The binder, an antibody Fv, covers a mostly helical surface of 5-carboxymethyl-2-hydroxymuconate Delta-isomerase from Rickettsiales. Two helical stretches and nearby loops offer a mix of hydrophobic, polar and charged side chains. All structures here are computed, and each effect rests on a prediction about the interface, with nothing measured.

Target: MPHAVIEYTTNVNYPTEFAKITQIVHNVMIQSKLFSVKDIKTRSHKIDDFLLGEKGRQGSFVHVTIYLLEGRTILQKQTLSETLLEALQAPLINVDQLTINIQEIVKDTYRKHVRS

Starting design: VH: QVQLVQSGAEVKKPGSSVKVSCKASGGTFDFSNGGWVRQAPGQGLEWVGSVQPYLDTTNYARKFQGRVTITADKSSNIAYMELTSLRFEDTAVYYCARAGEIEEDEDQGGLIFGLAVWGQGTTVTVSS VL: QSALTQPPSASGSPGQSVTISCTGTYNDDRYMDAISWYQQHAGKVPKLMIFEATERLSGVPDRFSGSKSGNTASLTVSGLQAEDEADYYCSSNRGFFKYVVFGGGTKLTVL

Here is the predicted structure of the unmutated complex.
Amino acid sequence: MPHAVIEYTTNVNYPTEFAKITQIVHNVMIQSKLFSVKDIKTRSHKIDDFLLGEKGRQGSFVHVTIYLLEGRTILQKQTLSETLLEALQAPLINVDQLTINIQEIVKDTYRKHVRS
Amino acid sequence: QVQLVQSGAEVKKPGSSVKVSCKASGGTFDFSNGGWVRQAPGQGLEWVGSVQPYLDTTNYARKFQGRVTITADKSSNIAYMELTSLRFEDTAVYYCARAGEIEEDEDQGGLIFGLAVWGQGTTVTVSS
Amino acid sequence: QSALTQPPSASGSPGQSVTISCTGTYNDDRYMDAISWYQQHAGKVPKLMIFEATERLSGVPDRFSGSKSGNTASLTVSGLQAEDEADYYCSSNRGFFKYVVFGGGTKLTVL
């Protein structure tokens, strides 16, 4: 843990390659010092089939979910989501809605193996 | 654990520049969660600014805008603060400082929202 | 940016308790959750005592405590000792130390 998952609609003329958006999210995760850098996993998913409210396919959105283990404080999680939102404003200027969610994972049911 | 060692005292003339260095020793360290603080004689602590190298951003307190440049070199573990157009009022002790961290493991990062690690300070005296 | 207001001085006798306030100008009291407290003896570097308003740094005596209520954070020093005579600063931060403000400081005198 953690995992940063980005979902983005394809109907936006993004001002930069989306791989650079993924890199921005990854760099915020590093900057936060809330995680061991070697464990940060960041990815994006292109969404071809989407609807946004009454706009339907004319609406656009980017949703970022940060999965992290329980035990972090509300202040740490709030600071992370606020920092992500701030860092993504300019590169996602053409997106109708940008949303960030922090999702806690229960420690007792999480398993990890690292190849030595 | 990690220590911050700053460059030596400087005596400068008005209108000149000073560049203070801050080097981490005793471990791996970057300057991504910290910054620079100054204290004029008999005065309080004053934030100068910071750099977020992973975000390629800087943030300087308003009174230093246009006169200060803060940089960090991850490869050498050295951060720098350069202050230009020096005035008599810039006479102060300049500190580098960073956040504390509790031991990280695979499950939890340990950032403390407080400046737990301080350099010894660098006295900058501006006189004619 | 926002200011943090501290009383310029405080005093107490050995064994007494003293409380130092730190009042912000924010409308959102969540910023007081990120308050840290620093002790500075004359001629020394500042030392972090309390972080995140209430958390004591490892090695800080338990007679130092932090609290918050609304837009005010407080540092309480109980069982006052001669060595507690120092300057005390509150500080807030946001954005992982991108935005930092210090209070004006409080000179604590032990009588």

Numbering runs sequentially along each chain rather than following an antibody scheme. Each round is compared with the baseline, the best design so far.

## Round 1: light-chain F96N

Problem: Light-chain F96, in CDR-L3, lies against target S32, L34, T79, L80 and T83. Is the F96N variant predicted to be a poorer binder?

Solution: Yes, far poorer, and its placement becomes uncertain. A small polar amide probably cannot replace a ring bridging both target stretches.

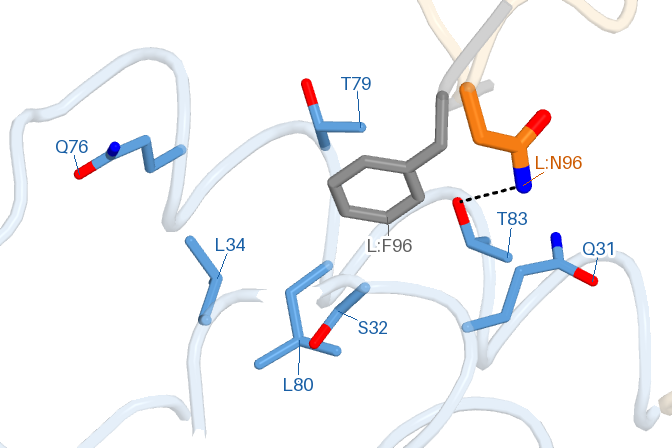
Light-chain F96N near target L34, T79, L80 and T83, with the old side chain gray, the new one orange and target residues blue. Only one of the repeated predictions is pictured each time, with dashes for its possible hydrogen bonds; the description keeps to bonds found in a majority of the models.

## Round 2: heavy-chain Y54W and E104L

Problem: Heavy-chain Y54, in CDR-H2, contacts target N27, I30 and Q31, with a backbone hydrogen bond to N27. Heavy-chain E104, in CDR-H3, has no lasting contact. How do Y54W and E104L affect the computed favourability of binding?

Solution: It goes up, and both enter the baseline. W54 keeps the old contacts and adds a backbone hydrogen bond to target Q31, while L104 grazes target G71 and R72. Extra nonpolar surface may help, but neither substitution can be credited alone.

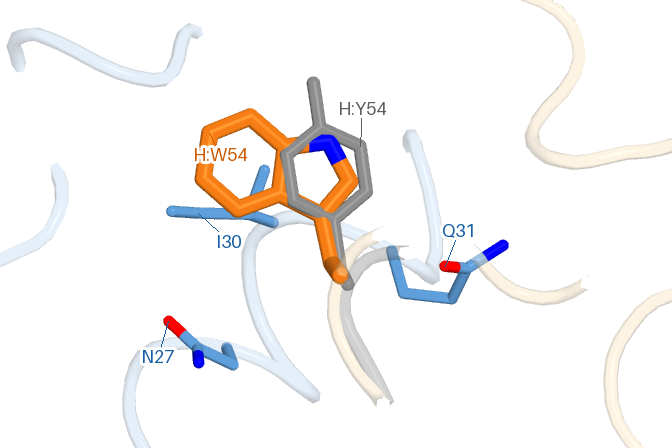
Heavy-chain Y54W beside target N27, I30 and Q31.

## Round 3: heavy-chain L55F

Problem: Heavy-chain L55, in CDR-H2, rests against target N27, V28 and Q31. Frankly, is L55F bad news for predicted binding?

Solution: Yes, binding suffers badly, and no reliable pose emerges. Phenylalanine is also hydrophobic, so the site probably demands leucine's size and shape.

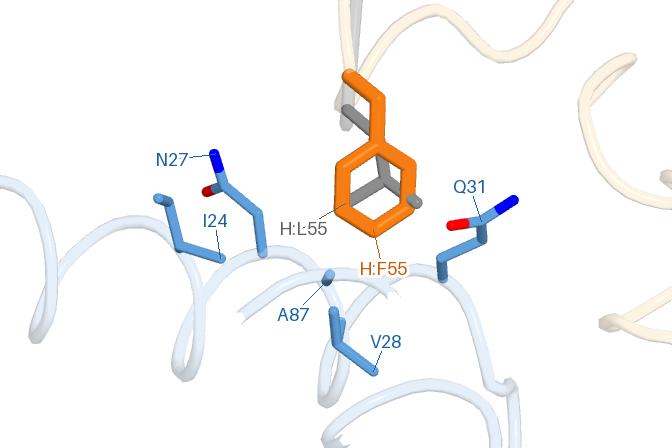
Heavy-chain L55F near target I24, N27, V28 and Q31.

## Round 4: heavy-chain N33E

Problem: Heavy-chain N33, in CDR-H1, hydrogen-bonds to the backbone of target Q31 and touches target K33. Is N33E expected to keep, gain or lose binding?

Solution: It is likely to lose a great deal, and the pose is unresolved. Glutamate cannot donate a hydrogen bond to a backbone carbonyl, which may outweigh any attraction to the lysine.

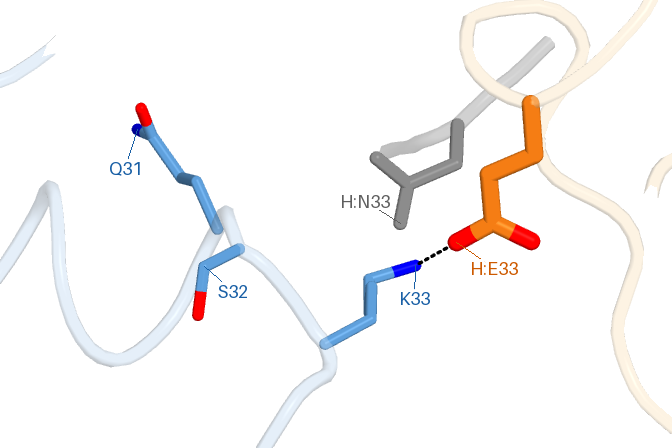
Heavy-chain N33E beside target Q31, S32 and K33.

## Round 5: heavy-chain L55R

Problem: Heavy-chain L55 still meets target N27, V28 and Q31. True or false: L55R would cost predicted binding.

Solution: True, much is lost, and the binder cannot be placed with confidence. A long, charged side chain seems ill suited to covering target V28.

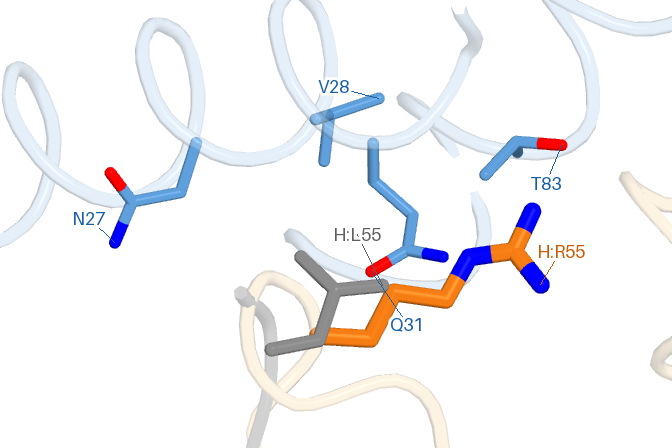
Heavy-chain L55R laid onto the earlier design's pose, near target N27, V28 and Q31.

## Round 6: heavy-chain L55N and D105Q

Problem: Heavy-chain L55 covers target V28 and its neighbours, while heavy-chain D105 forms a salt bridge with target K107. Do L55N and D105Q strengthen or weaken the modelled complex?

Solution: They weaken it greatly. N55 loses steady contact, and Q105 only brushes target R72. Heavy-chain W54 loses both backbone hydrogen bonds, and light-chain F96 leaves target L34. Earlier rounds make position 55 the suspect, though this pair cannot prove it.

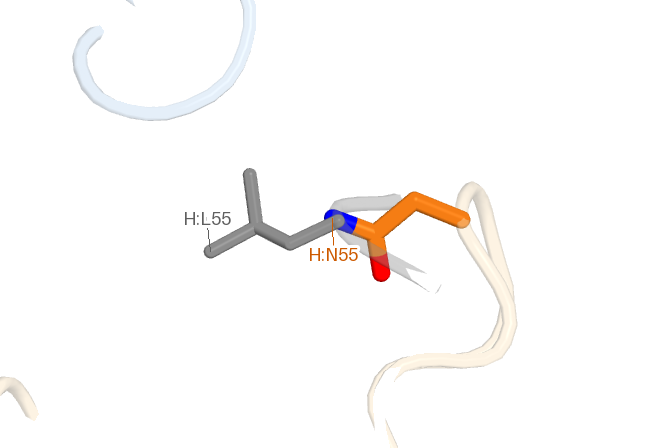
Heavy-chain L55N, with the old binder laid onto the new pose and no target residue close enough to draw.

## Round 7: heavy-chain S32G and light-chain K98R

Problem: Heavy-chain S32 touches target Q31 and K33, with a backbone hydrogen bond to Q31. Light-chain K98 forms a salt bridge with target E86. Is the variant with S32G and K98R predicted to be a poorer binder?

Solution: Yes, poorer. The hydrogen bond and salt bridge survive, but G32 loses serine's packing. Elsewhere, heavy-chain D30 gains packing against target K33, and heavy-chain D105 loses it against K107. Glycine may loosen the loop, although arginine could also contribute.

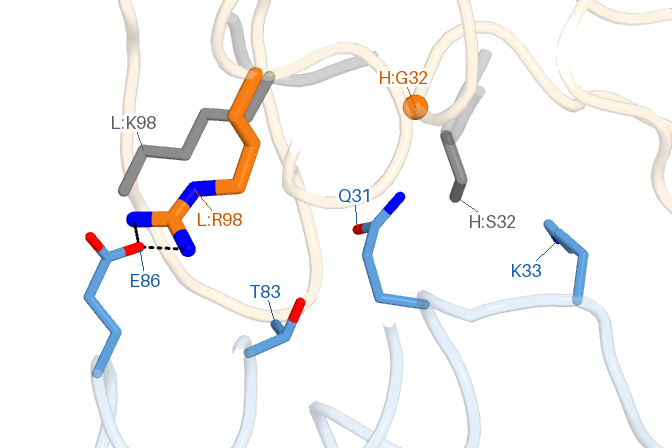
Heavy-chain S32G and light-chain K98R with target Q31, K33, T83 and E86.

## Round 8: heavy-chain L55K

Problem: Heavy-chain L55 sits against target N27, V28 and Q31. How does L55K affect the computed favourability of binding?

Solution: It drops steeply, with no dependable pose. Aromatic, polar and charged replacements together suggest a need for a compact, branched hydrocarbon.

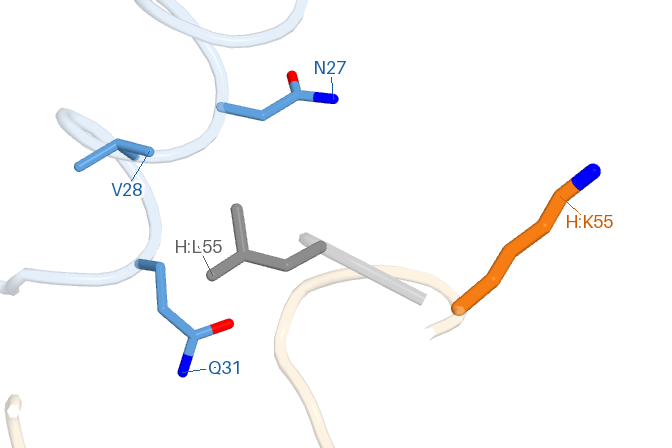
Heavy-chain L55K laid onto the earlier design's pose, near target N27, V28 and Q31.

## Round 9: light-chain Y31R

Problem: Light-chain Y31, in CDR-L1, makes no consistent target contact. Is Y31R bad news for predicted binding?

Solution: No, it is neutral news, and the baseline stays. Arginine does not engage the target steadily either, which probably explains the indifference.

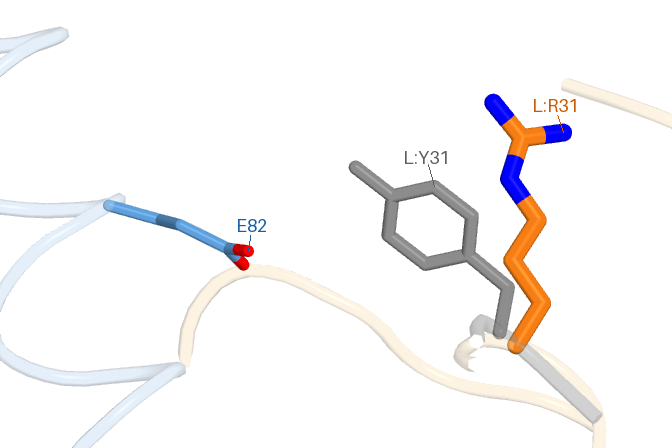
Light-chain Y31R with target E82.

## Round 10: light-chain G95N

Problem: Light-chain G95, in CDR-L3, only skims target T79 and T83. Is G95N expected to keep, gain or lose binding?

Solution: It is likely to gain, and N95 joins the baseline. Its amide hydrogen-bonds to target E86, plausibly supplying a donor that suits this acid. Heavy-chain G109 also gains a backbone hydrogen bond to target R72, while heavy-chain D105 loses packing against K107.

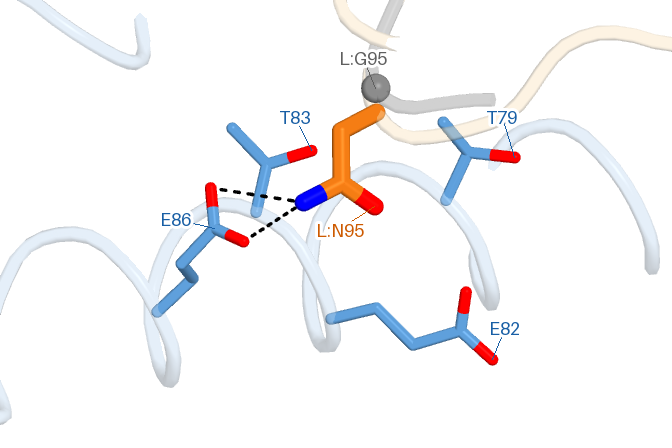
Light-chain G95N near target T79, E82, T83 and E86.

## Round 11: heavy-chain D105Y

Problem: Heavy-chain D105, in CDR-H3, forms a salt bridge with target K107. True or false: D105Y would cost predicted binding.

Solution: False; it gains binding and becomes the baseline. Y105 has no stable contact, but heavy-chain E106 takes over the salt bridge. Heavy-chain L104 meets target F35, and heavy-chain D107 replaces Q108 against target L69 while giving up its bridge to target K112. Heavy-chain W54 loses its bond to target Q31. The benefit probably comes from the loop resettling.

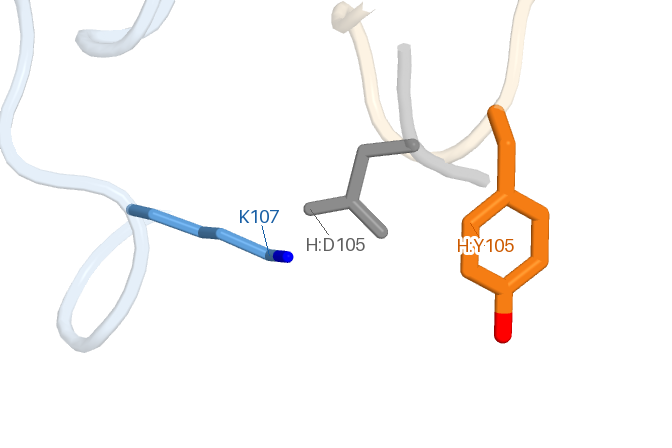
Heavy-chain D105Y with target K107.

## Round 12: heavy-chain W54H

Problem: Heavy-chain W54 covers target N27, I30 and Q31, with a backbone hydrogen bond to N27. Does W54H strengthen or weaken the modelled complex?

Solution: Neither, so W54 stays. Histidine keeps the bond and the packing against I30 and Q31, though not against N27. Heavy-chain N33 gains a hydrogen bond to target K33, and heavy-chain G109 loses one to R72. A smaller ring apparently suffices.

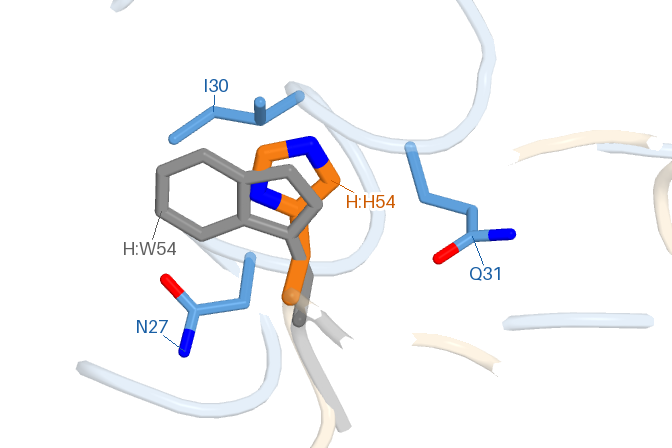
Heavy-chain W54H beside target N27, I30 and Q31.

## Round 13: light-chain A34I

Problem: Light-chain A34, in CDR-L1, touches target L75. Is the A34I variant predicted to be a poorer binder?

Solution: Yes, poorer. Isoleucine still touches L75, but heavy-chain L111 trades its backbone bond with target K33 for one with Q76. The added bulk may shift the neighbouring CDR-H3.

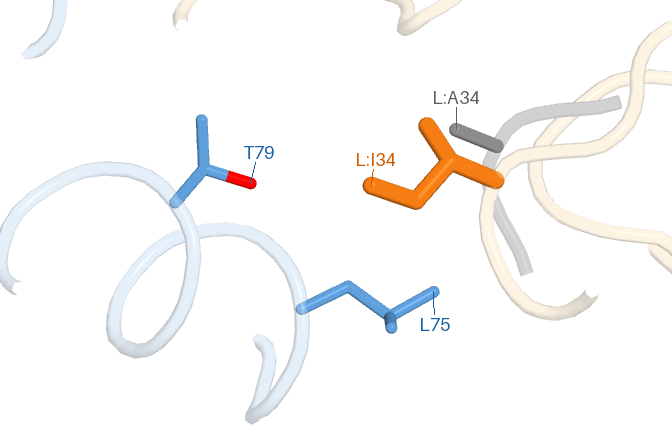
Light-chain A34I near target L75 and T79.

## Round 14: light-chain E52L

Problem: Light-chain E52, in CDR-L2, also lies against target L75. How does E52L affect the computed favourability of binding?

Solution: It falls sharply, and the pose becomes uncertain. Leucine looks a natural partner for L75, so the contacts do not explain this.

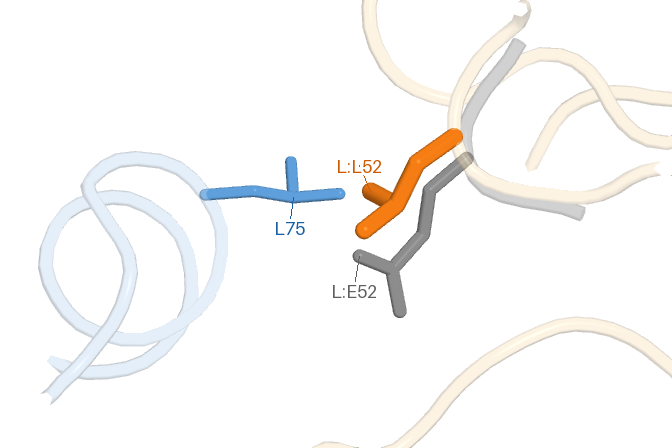
Light-chain E52L laid onto the earlier design's pose, beside target L75.

## Round 15: heavy-chain E101R

Problem: Heavy-chain E101, in CDR-H3, just grazes target K33. Is E101R bad news for predicted binding?

Solution: Yes, binding suffers heavily. R101 presses against K33, while heavy-chain L104 leaves target F35 and heavy-chain D107 loses target L69 and R72. Repulsion between the positive charges may displace the loop.

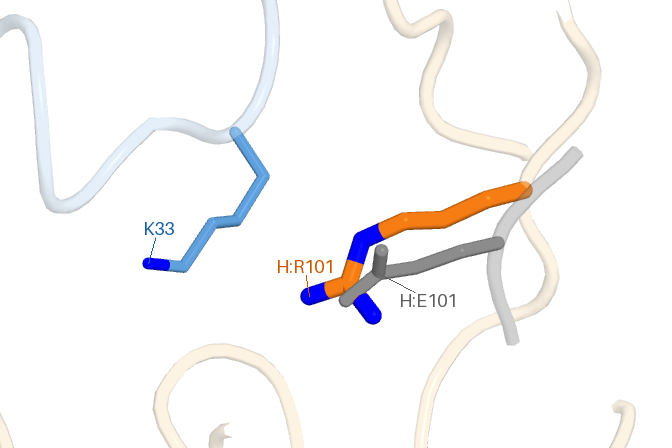
Heavy-chain E101R beside target K33.

## Round 16: heavy-chain L104F and L111Y

Problem: Heavy-chain L104 contacts target F35. Heavy-chain L111 rests against target K33, their backbones hydrogen-bonded. Is the variant with L104F and L111Y expected to keep, gain or lose binding?

Solution: It is likely to lose much of it. F104 reaches target L34 as well as F35, but Y111 touches K33 without the backbone bond. Heavy-chain N33 and G109 also lose hydrogen bonds, to target Q31 and R72 respectively. Either ring may disturb the backbone fit.

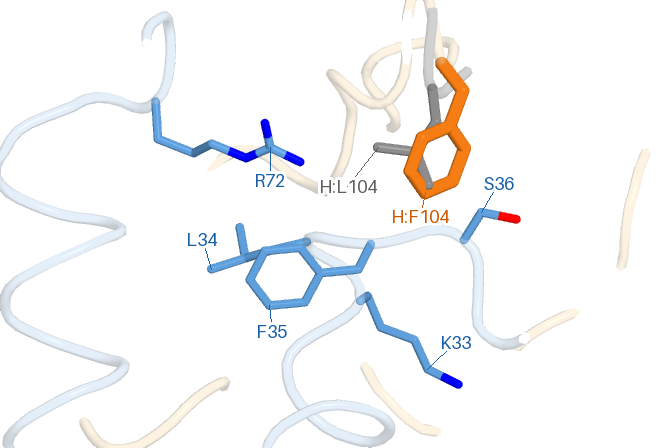
Heavy-chain L104F near target K33, L34, F35 and R72.

## Round 17: heavy-chain L111S and light-chain N95S

Problem: Heavy-chain L111 packs and pairs backbones with target K33. Light-chain N95 touches target T83 and hydrogen-bonds to E86. True or false: L111S with N95S would cost predicted binding.

Solution: True, and the loss is large. Both hydrogen bonds disappear, although S111 still touches K33. Heavy-chain N33, L104 and E106 also lose their links to target Q31, F35 and K107. Serine may be too short at either site; the effects cannot be separated.

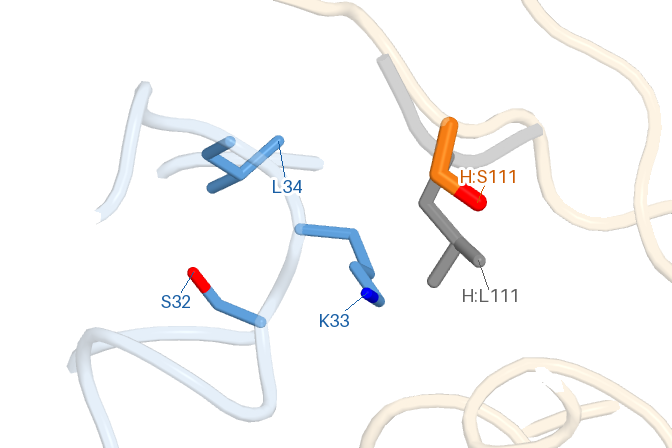
Heavy-chain L111S near target S32, K33 and L34.

## What the target wants

The best design, from round 11, carries heavy-chain Y54W, E104L and D105Y and light-chain G95N. It is predicted to bind far better than the start, with a confidently modelled interface.

Final design: VH: QVQLVQSGAEVKKPGSSVKVSCKASGGTFDFSNGGWVRQAPGQGLEWVGSVQPWLDTTNYARKFQGRVTITADKSSNIAYMELTSLRFEDTAVYYCARAGEIELYEDQGGLIFGLAVWGQGTTVTVSS VL: QSALTQPPSASGSPGQSVTISCTGTYNDDRYMDAISWYQQHAGKVPKLMIFEATERLSGVPDRFSGSKSGNTASLTVSGLQAEDEADYYCSSNRNFFKYVVFGGGTKLTVL

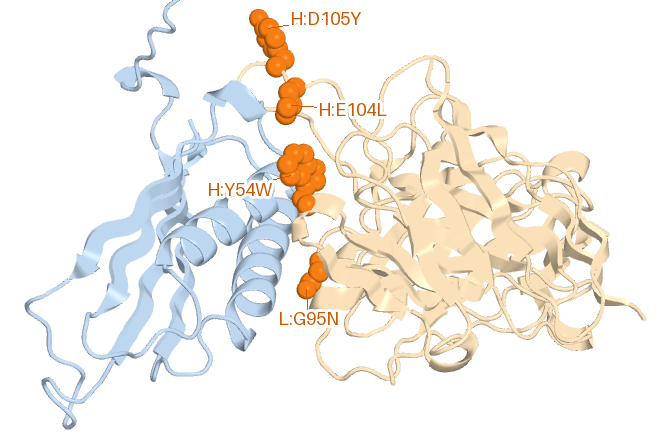
The final complex, with the target pale blue, the binder pale orange and changed side chains as orange spheres.

The predictions favor two hydrophobic anchors: light-chain F96 between target L34 and L80, and heavy-chain L55 against target V28. Heavy-chain position 54 takes a ring, with tryptophan and histidine about equal.

Polar groups need matching partners. Heavy-chain N33 bonds to the backbone of target Q31, light-chain N95, K98 and Y99 surround target E86, and heavy-chain D30 and E106 pair with target K33 and K107. In CDR-H3, the predictions favor keeping L111's backbone bond to target K33 and L104 against target F35, though neither position is tested alone.

Beside target L75, they favor a small residue at light-chain 34 and glutamate at light-chain 52. They disfavor replacing either anchor, an acid at heavy-chain 33 and a positive charge at heavy-chain 101, and they give no general reward for added bulk or hydrophobicity.